# Designing a Nanobody for a Proline-Rich Loop Surface on a Plant Hydrolase

How does a small protein grip a surface that is greasy in some places, charged in others, and edged with prolines? Prolines offer flat, nonpolar surfaces but no backbone N–H to bond with. Nearby arginines and lysines carry positive charge, and exposed backbone groups need polar partners. A binder here must combine shape, nonpolar cover and well-placed polar groups.

The target is AB hydrolase-1 domain-containing protein from Pentapetalae, a large group of flowering plants. The binder is a nanobody, a single antibody domain that makes contact mainly through three loops, CDR1, CDR2 and CDR3. Every structure and every outcome below is computed; nothing here has been measured in a binding experiment.

Target sequence: MERRKHFVLVHGAGHGAWCWYKVATLLKSAGHKVTALDMAASGLHPKRVEELRDISDYFEPLMEFMKSLPPEERVILVGHSMGGLCNSVAMERFPEKISSAVFATAIMPGPDLSFTAIREEYARQMNPNMDSQYTFDNGPDNPPTSLLFGPDYMSMQLYQLSPTEDLTLAMLLLRPRPMKRAPVSWRLPRVTSDIVNCHLLVGA

Starting nanobody sequence: QVQLVETGGGLVQPGGSLRLSCTASGFDLIFYPNTWYRQAPGKQRELVAVIEAFGPPTNYTDSVRGRFTISRDNTKNMVYLQMNSLKPEDTAVYYCNVVGWKSWGQGTQVTVSS

This is the structural model for those sequences.
Amino acid sequence: MERRKHFVLVHGAGHGAWCWYKVATLLKSAGHKVTALDMAASGLHPKRVEELRDISDYFEPLMEFMKSLPPEERVILVGHSMGGLCNSVAMERFPEKISSAVFATAIMPGPDLSFTAIREEYARQMNPNMDSQYTFDNGPDNPPTSLLFGPDYMSMQLYQLSPTEDLTLAMLLLRPRPMKRAPVSWRLPRVTSDIVNCHLLVGA
Amino acid sequence: QVQLVETGGGLVQPGGSLRLSCTASGFDLIFYPNTWYRQAPGKQRELVAVIEAFGPPTNYTDSVRGRFTISRDNTKNMVYLQMNSLKPEDTAVYYCNVVGWKSWGQGTQVTVSS
Repeated sequence: MERRKHFVLVHGAGHGAWCWYKVATLLKSAGHKVTALDMAASGLHPKRVEELRDISDYFEPLMEFMKSLPPEERVILVGHSMGGLCNSVAMERFPEKISSAVFATAIMPGPDLSFTAIREEYARQMNPNMDSQYTFDNGPDNPPTSLLFGPDYMSMQLYQLSPTEDLTLAMLLLRPRPMKRAPVSWRLPRVTSDIVNCHLLVGA
Repeated sequence: QVQLVETGGGLVQPGGSLRLSCTASGFDLIFYPNTWYRQAPGKQRELVAVIEAFGPPTNYTDSVRGRFTISRDNTKNMVYLQMNSLKPEDTAVYYCNVVGWKSWGQGTQVTVSS
């Protein structure tokens, strides 16, 4: 009998642990241990995006969770979109505690469609942020410092093939995501990994 | 200093290839969708290619699909446009940018002629 796995679920930009509610339920019903985390300024996390000094503050909840793991415990780390960046940092710092990593794309697939099919239907639009709102904490001559996804972007691009109730939930819980610099010492590893298509966010 | 600098343009024969590079200073490209635009003489600037923030998903305008490839190297903080099977219609000044930012660099000239 194969041992129980421990899945650690890291949400994408603008989302929080709440977005994993279907995936977490399915994994628990299959006998696995599941941890779904809020990154800083996300979900129920008390910080606001303007309180983050750089992107390392955003990752802190995952780093502290990984530090707290018993020395012999290994997890399956699942990251969606911006959560995949969190995975990469965790793999660099705690490789001995990670049995595998799954990187999911920015598009939220429906239960019956592959990422490839969703991408082809989506490809007609060349307006990547649509009605999303930007903050310019460093002034108008600098790139934006946060992004709040707009309702058209959410419905027409990110949740295009999702059930209406999942879009409704997301619109109630959405928070701005940071566009902050990485610390100078931070590196992104190039990681090839399997994708776990568990109907991400909306019951994959 | 915050800036984007385009390089790699030049004169090339039809059917040839060029690789454009864009170097970002003062911010990290991965947190933004990265874009390539082009502007031919007397025309408006048009979006050519996009790569999503945090990911590999890409998209292209129809006239370049299958011939151009956008990519990003996060360790070097650079975005690229590999242009193959170049046509005279591709002659333009090419600009890189990140979505949400209103400032533009000088661009890099691509000229496709026999």

Residues are numbered sequentially along each chain shown. In the starting model, nanobody Phe31 in CDR1 sits among target Ile55, Leu85 and Met179, while Trp101 in CDR3 lies against target Asn142 and Pro143. CDR2 lies between them, near target Met126 and Pro128. Each design below is compared with the best design so far.

## The tip of CDR3

The first design combines Pro57 to Asn in CDR2 with Val99 to Met in CDR3. Pro57 only grazes target Thr105, while Val99 rests on target Asn129. The modelled interface stays about level, so the starting nanobody remains the best design so far. Asn57 now meets target Tyr122, and Met99 reaches target Pro128 instead of Asn129. Perhaps one set of modest contacts has simply replaced another.

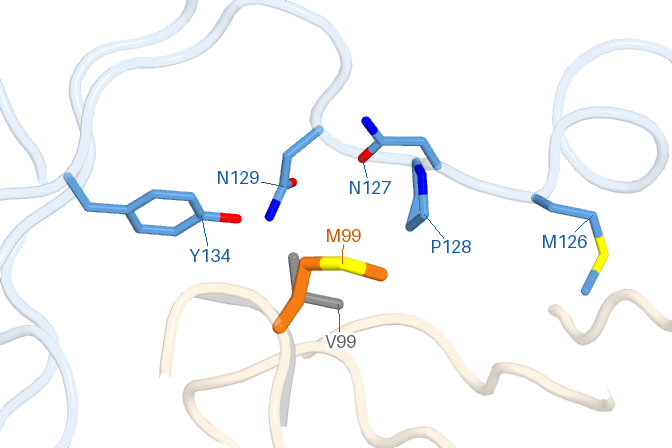
Val99 to Met near target Asn127, Pro128 and Asn129, with the old side chain in gray, the new one in orange and the target's residues in blue. These views use one predicted model apiece and draw its polar contacts as dashes; the text follows the consensus of the predictions, so the two can differ.

The next design carries Pro33 to Ser in CDR1, with Val99 to Pro and Gly100 to Pro in CDR3. Pro33 touches target Pro128, Val99 touches target Asn129, and Gly100 lies loosely near target Tyr134. With these mutations the modelled interface improves, and this becomes the best design so far. Pro99 now rests on target Pro128 and Pro100 on target Tyr134, while Ser33 makes little contact. The unchanged Trp101 now hydrogen-bonds to the backbone of target Pro140 and Asn142 rather than Asp141. Stiff, nonpolar prolines may suit this surface, but the three mutations cannot be separated.

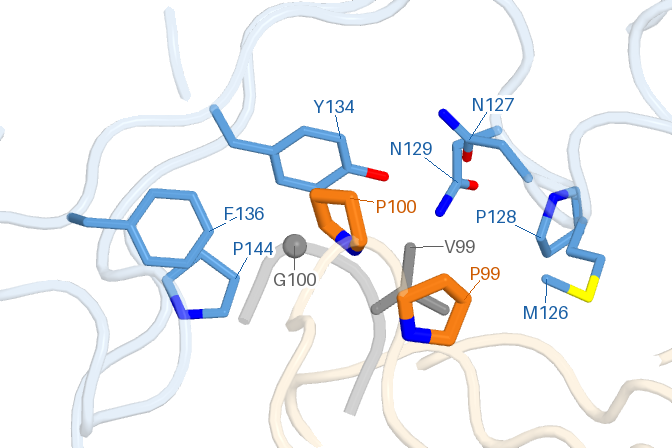
Val99 to Pro and Gly100 to Pro near target Pro128, Asn129 and Tyr134.

## CDR1 and its charged rim

Now Gly26 to Leu is paired with Asp28 to Ser. Gly26 sits at the edge of target Arg181; Asp28 forms a salt bridge with that arginine and a hydrogen bond to the backbone of target Ala182. The modelled interface deteriorates badly, and the design is set aside. Ser28 keeps the hydrogen bond but not the salt bridge, and neighboring Ile30 loses target Leu85. Serine has no charge to offer Arg181, a likely part of the cost, though Leu26 may share the blame.

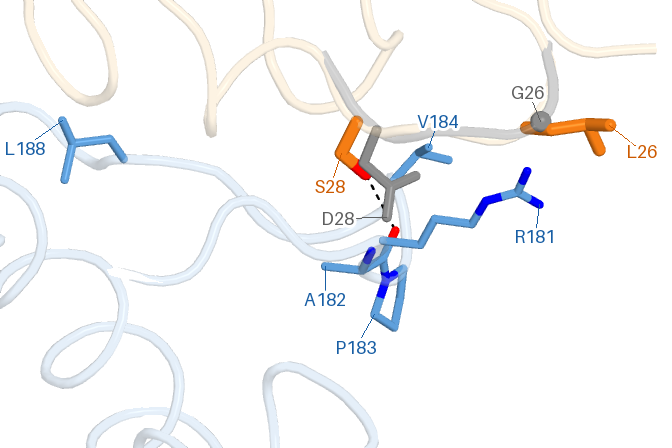
Asp28 to Ser and Gly26 to Leu near target Arg181, Ala182 and Leu188.

Gly26 to Leu returns, this time with Ile30 to Leu and Pro100 to Leu. Ile30 packs against target Leu85, and Pro100 against target Tyr134. Again the modelled interface deteriorates badly, leaving the best design unchanged. The prediction does not settle on a reliable placement, so there are no new contacts to interpret and no basis for choosing a culprit.

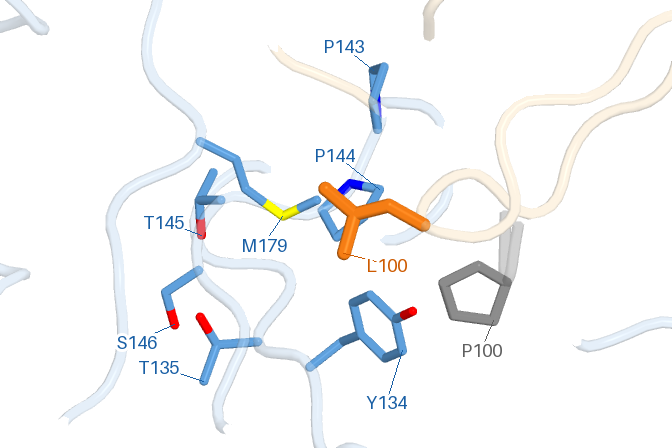
Pro100 to Leu near target Tyr134, Pro143 and Pro144, with the variant laid onto the earlier design's pose.

Two neighbors change next: Ile30 to Phe and Phe31 to Met. Ile30 touches target Leu85; Phe31 covers target Ile55, Leu85, Lys180 and Arg181, and its backbone bonds to target Arg177. This time there is little to separate the modelled interface from the best so far, which is kept. Phe30 spans target Leu85 and Leu188, while Met31 holds Ile55 and Met179 and keeps the backbone bond. The larger ring at 30 may compensate for what the slimmer chain at 31 gives up.

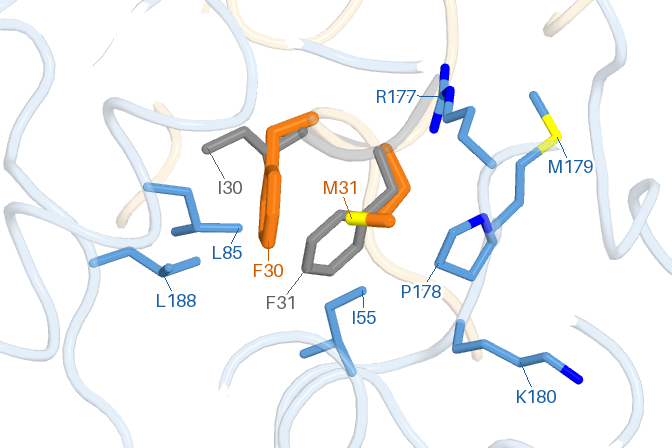
Phe31 to Met and Ile30 to Phe near target Ile55, Leu85, Met179 and Leu188.

Phe31 to Ala is then tried with Pro57 to Gly and Pro100 to Lys. Phe31 and Pro100 have the contacts already described, whereas Pro57 has no steady partner. The outcome is a badly deteriorated modelled interface, and nothing is carried forward. Ala31 keeps its backbone bond to target Arg177 but reaches only Met179 with its side chain. Lys100 stays on target Tyr134, yet the whole pose shifts and Trp101 loses its bond to the backbone of target Pro140. Alanine is probably too small to fill the space left by phenylalanine, though its companions could also contribute.

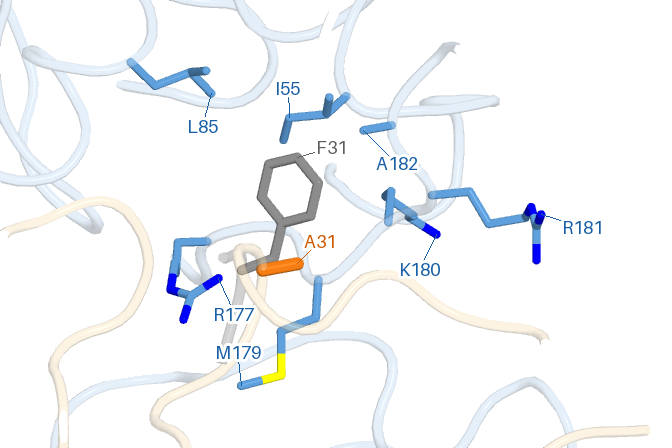
Phe31 to Ala near target Ile55, Leu85, Arg177 and Met179.

## Trp101 and the CDR2 face

This design joins Pro56 to Leu in CDR2 with Trp101 to Met in CDR3. Pro56 lies at the margin, near target Thr192 and Ile195. Trp101 packs on target Asp141, Asn142 and Pro143 while its side chain bonds to the backbone of Pro140 and Asn142. The modelled interface deteriorates, so the tryptophan stays. Met101 preserves the packing but not the hydrogen bonds, and Leu56 moves onto target Thr105. Methionine lacks tryptophan's N–H group, which plausibly explains part of the loss.

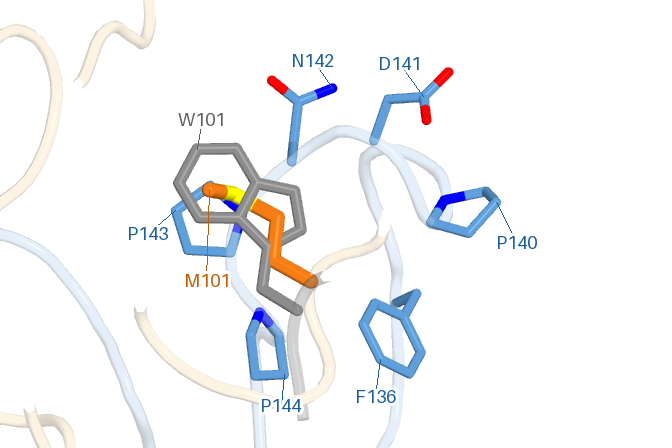
Trp101 to Met near target Pro140, Asp141, Asn142 and Pro143.

Val50 to Phe and Asn59 to Ile come together in CDR2. Val50 rests on target Pro128; Asn59 has no lasting contact. The modelled interface improves, and both mutations are carried forward in a new best design so far. Phe50 covers target Arg119 as well as Pro128, and Ile59 also lies along Arg119. Nearby, Leu47 gains target Ala123 and Arg124, and Tyr37 bonds to the backbone of Ala123. Larger nonpolar side chains may cover the carbon-rich part of the arginine better, but the pair shares any credit.

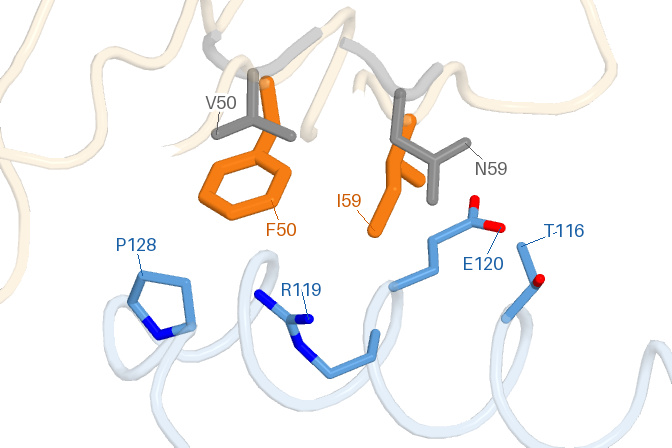
Val50 to Phe and Asn59 to Ile near target Arg119, Glu120 and Pro128.

Three mutations follow: Phe31 to Trp, Glu52 to His and Ala53 to Trp. Phe31 now nestles among target Ile55, Met82, Leu85, Lys180 and Leu188. Glu52 forms a salt bridge with target Arg119, and Ala53 only brushes target Arg177. The modelled interface deteriorates, and the design is dropped. Trp31 holds most of the pocket and adds a bond to the backbone of target Lys180; Trp53 reaches target Ala13, Met82 and Arg177. His52, however, turns to target Ile107 and Tyr153, giving up the salt bridge. That lost charge pairing may outweigh the added aromatic contact.

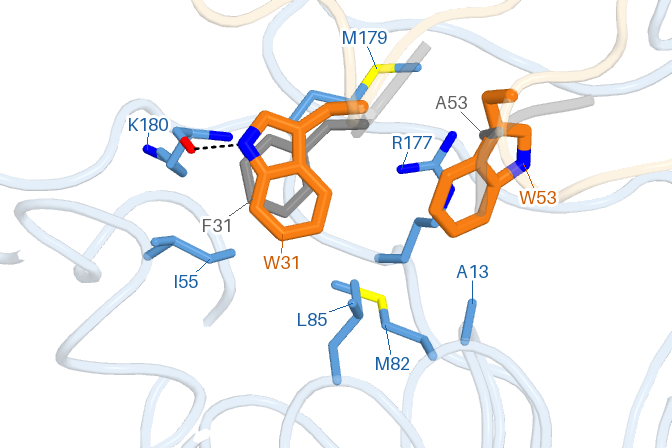
Phe31 to Trp and Ala53 to Trp near target Ala13, Ile55, Met82 and Arg177.

Next come Tyr32 to Trp in CDR1 and Phe50 to Arg in CDR2. Tyr32 touches target Pro143, Pro144 and Met179, and its side chain bonds to the backbone of Pro144 and Met179. Phe50 covers target Arg119 and Pro128. The modelled interface deteriorates badly, and the best design stands. Trp32 keeps Pro144 and Met179 but none of the hydrogen bonds; Arg50 bonds instead to the backbone of target Tyr122 and Gln125, and the pose shifts. Tryptophan lacks tyrosine's hydroxyl, a likely handicap here.

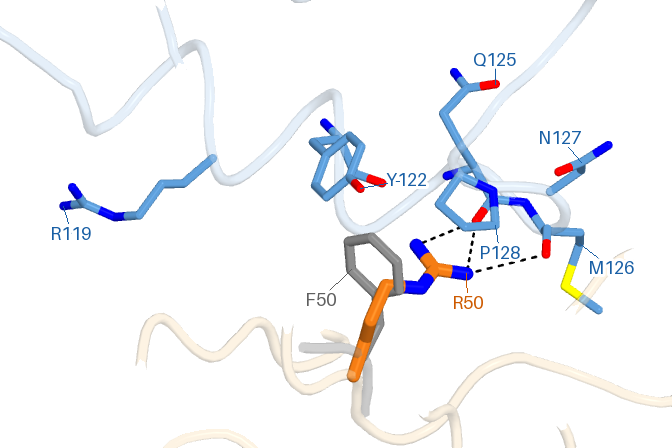
Phe50 to Arg near target Arg119, Tyr122, Gln125 and Pro128.

## Tyr32 and the proline pair

Tyr32 to Trp appears again, now with Pro99 to Leu. Pro99 sits on target Met126 and Pro128, and Tyr32 has the same partners as before. Once more the modelled interface deteriorates badly, and neither mutation is kept. Leu99 retains its neighbors, but Trp32 again lacks its hydrogen bonds, and Trp101 loses its own to the backbone of target Pro140 and Asn142. The missing tyrosine hydroxyl remains a reasonable partial explanation.

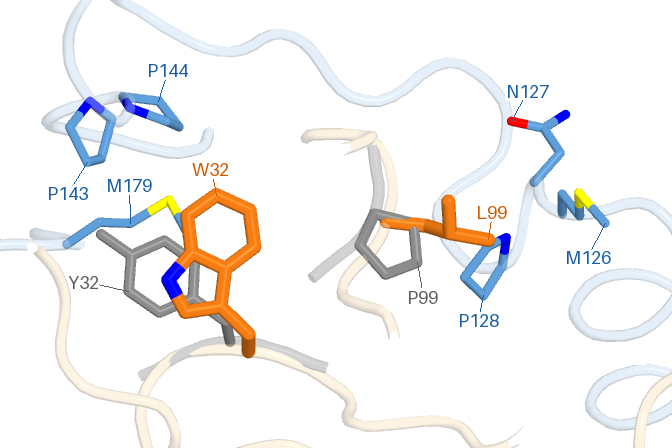
Tyr32 to Trp and Pro99 to Leu near target Met126, Pro128, Pro144 and Met179.

In CDR3, Asn97 to Asp is combined with Pro100 to Trp. Asn97 makes only marginal contact with target Met126; Pro100 rests on target Tyr134. Here too the modelled interface deteriorates badly, and the design is rejected. No dependable placement emerges, so the contacts cannot say which mutation matters.

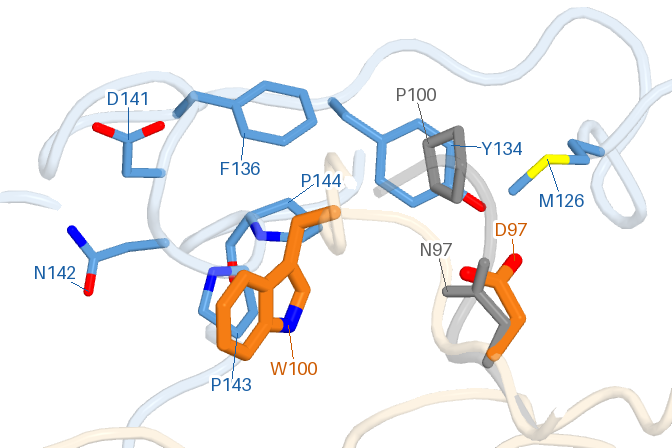
Pro100 to Trp and Asn97 to Asp near target Met126, Tyr134 and Phe136, with the variant laid onto the earlier design's pose.

## Revisiting the three loops

Pro56 to Arg is paired with Lys102 to Val. Pro56 now packs on target Asp194, while Lys102 is only loosely near target Met126. The modelled interface deteriorates, so the earlier residues remain. Arg56 could in principle pair with the negative Asp194, but it finds no steady partner, and neither does Val102. The pose also shifts, and the contacts give no clear reason for the decline.

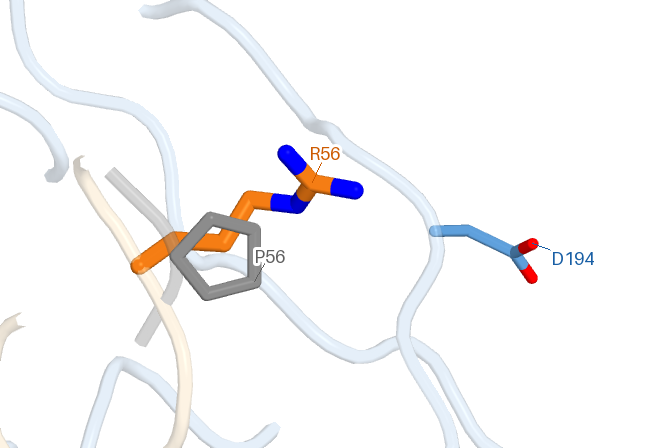
Pro56 to Arg near target Asp194.

Ile30 to Leu and Pro100 to Leu are now tested without a change at Gly26. Ile30 currently touches target Val191, and Pro100 touches target Tyr134. The modelled interface deteriorates badly, and the best design is retained. Leu30 moves to target Leu85, and Leu100 touches Asn127 as well as Tyr134, but the pose shifts and Tyr32 loses its bond to the backbone of target Met179. Since position 100 keeps its contact, proline's stiffness may matter there as much as its surface.

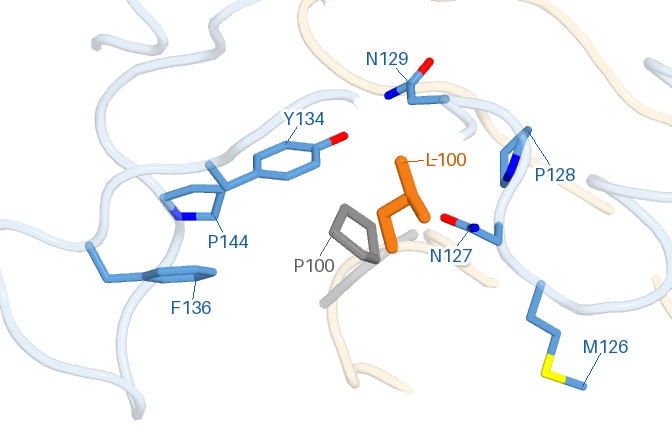
Pro100 to Leu near target Asn127, Tyr134 and Phe136.

Phe31 to Asp comes with Pro100 to Phe. Phe31 fills the nonpolar pocket around target Ile55, Met82 and Leu85; Pro100 lies on Tyr134. A large deterioration of the modelled interface follows, and the pair is discarded. Asp31 forms a salt bridge with target Arg177 and keeps the backbone bond, but abandons the pocket. Phe100 swings to target Phe136, Pro143 and Pro144. A short, charged side chain is probably a poor substitute for a ring among nonpolar neighbors.

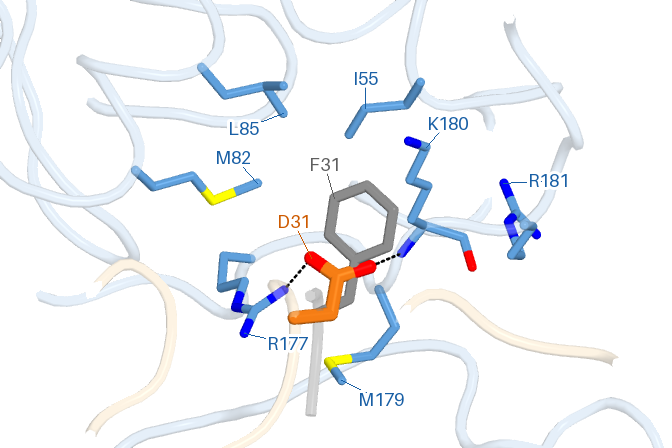
Phe31 to Asp near target Ile55, Met82, Leu85 and Arg177.

Tyr32 to Phe, Pro56 to Ala and Pro99 to Ile form the next combination. Tyr32 bonds to the backbone of target Pro144 and Met179, Pro56 packs on Asp194, and Pro99 sits on Met126 and Pro128. The modelled interface deteriorates badly, leaving all three original residues in place. Phe32 stays on target Pro144 and Met179 without hydrogen bonds, Ala56 barely reaches Thr105, and Ile99 holds its old contacts. Trp101 again loses its bonds to the target backbone. Phenylalanine keeps the ring but not the hydroxyl, so the polar group itself may be important.

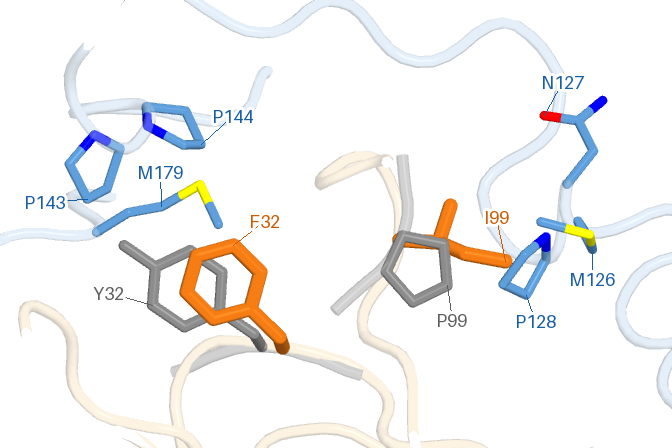
Tyr32 to Phe and Pro99 to Ile near target Met126, Pro128, Pro144 and Met179.

Finally for CDR2, Phe50 to Val is joined by Gly55 to Ile and Pro57 to Ile. Phe50 covers target Arg119 and Pro128, Gly55 only skims Asp194, and Pro57 has no steady contact. The modelled interface is essentially unchanged, so the best design so far keeps its place. Val50 makes only light contact, but Ile55 meets target Ser81 and Ile107, and Ile57 also meets Ile107. These new nonpolar contacts may offset the smaller side chain at 50.

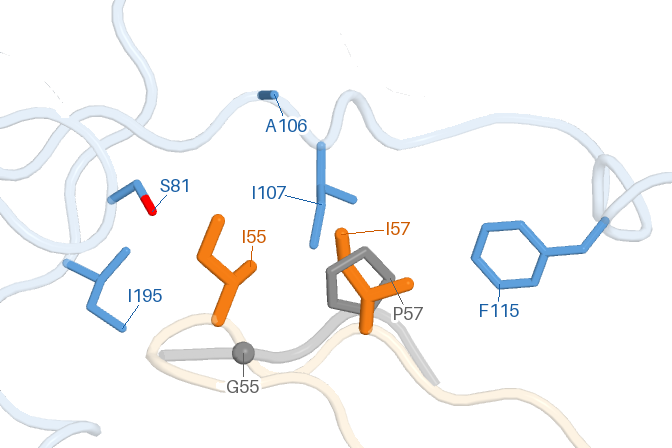
Gly55 to Ile and Pro57 to Ile near target Ser81, Ile107 and Ile195.

The overall best is therefore the design carrying Pro33 to Ser, Val50 to Phe, Asn59 to Ile, Val99 to Pro and Gly100 to Pro. Its modelled interface is better than the starting one, and its placement is predicted with confidence.

Final nanobody sequence: QVQLVETGGGLVQPGGSLRLSCTASGFDLIFYSNTWYRQAPGKQRELVAFIEAFGPPTIYTDSVRGRFTISRDNTKNMVYLQMNSLKPEDTAVYYCNVPPWKSWGQGTQVTVSS

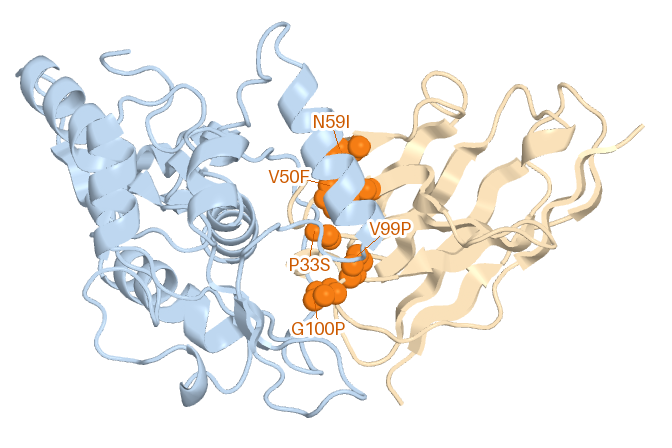
The whole final complex, with the target in pale blue, the binder in pale orange and the side chains that differ from the start as orange spheres.

## What this target wants from a binder

The predictions favor a large nonpolar side chain at nanobody position 31, set among target Ile55, Met82 and Leu85. Alanine and aspartate appear only in much poorer designs; methionine holds level beside Phe30, and tryptophan's own effect is unresolved. At position 32, they favor tyrosine, whose ring meets target Pro144 and Met179 while its hydroxyl can serve the backbone. Both Trp and Phe lose those bonds, always in designs with other mutations.

Position 101 favors tryptophan, which combines packing with hydrogen bonds to the target's backbone. Beside it, prolines at 99 and 100 belong to the best design, and every replacement tried in their place accompanies a large decline. Contact alone does not explain this, because several replacements keep touching the same target residues.

Charge deserves care. Acidic residues at 28 and 52 can face target Arg181 and Arg119, and designs that remove them fare worse, though never as single mutations. In CDR2, nonpolar residues at 50 and 59 suit the surface around Arg119 and Pro128, but Phe50 is not strictly required when other nonpolar contacts are added. Position 57 looks tolerant, with Asn and Ile both found in designs that hold level. The predictions advise against emptying the pocket at 31, stripping the hydroxyl from 32, or loosening the proline pair.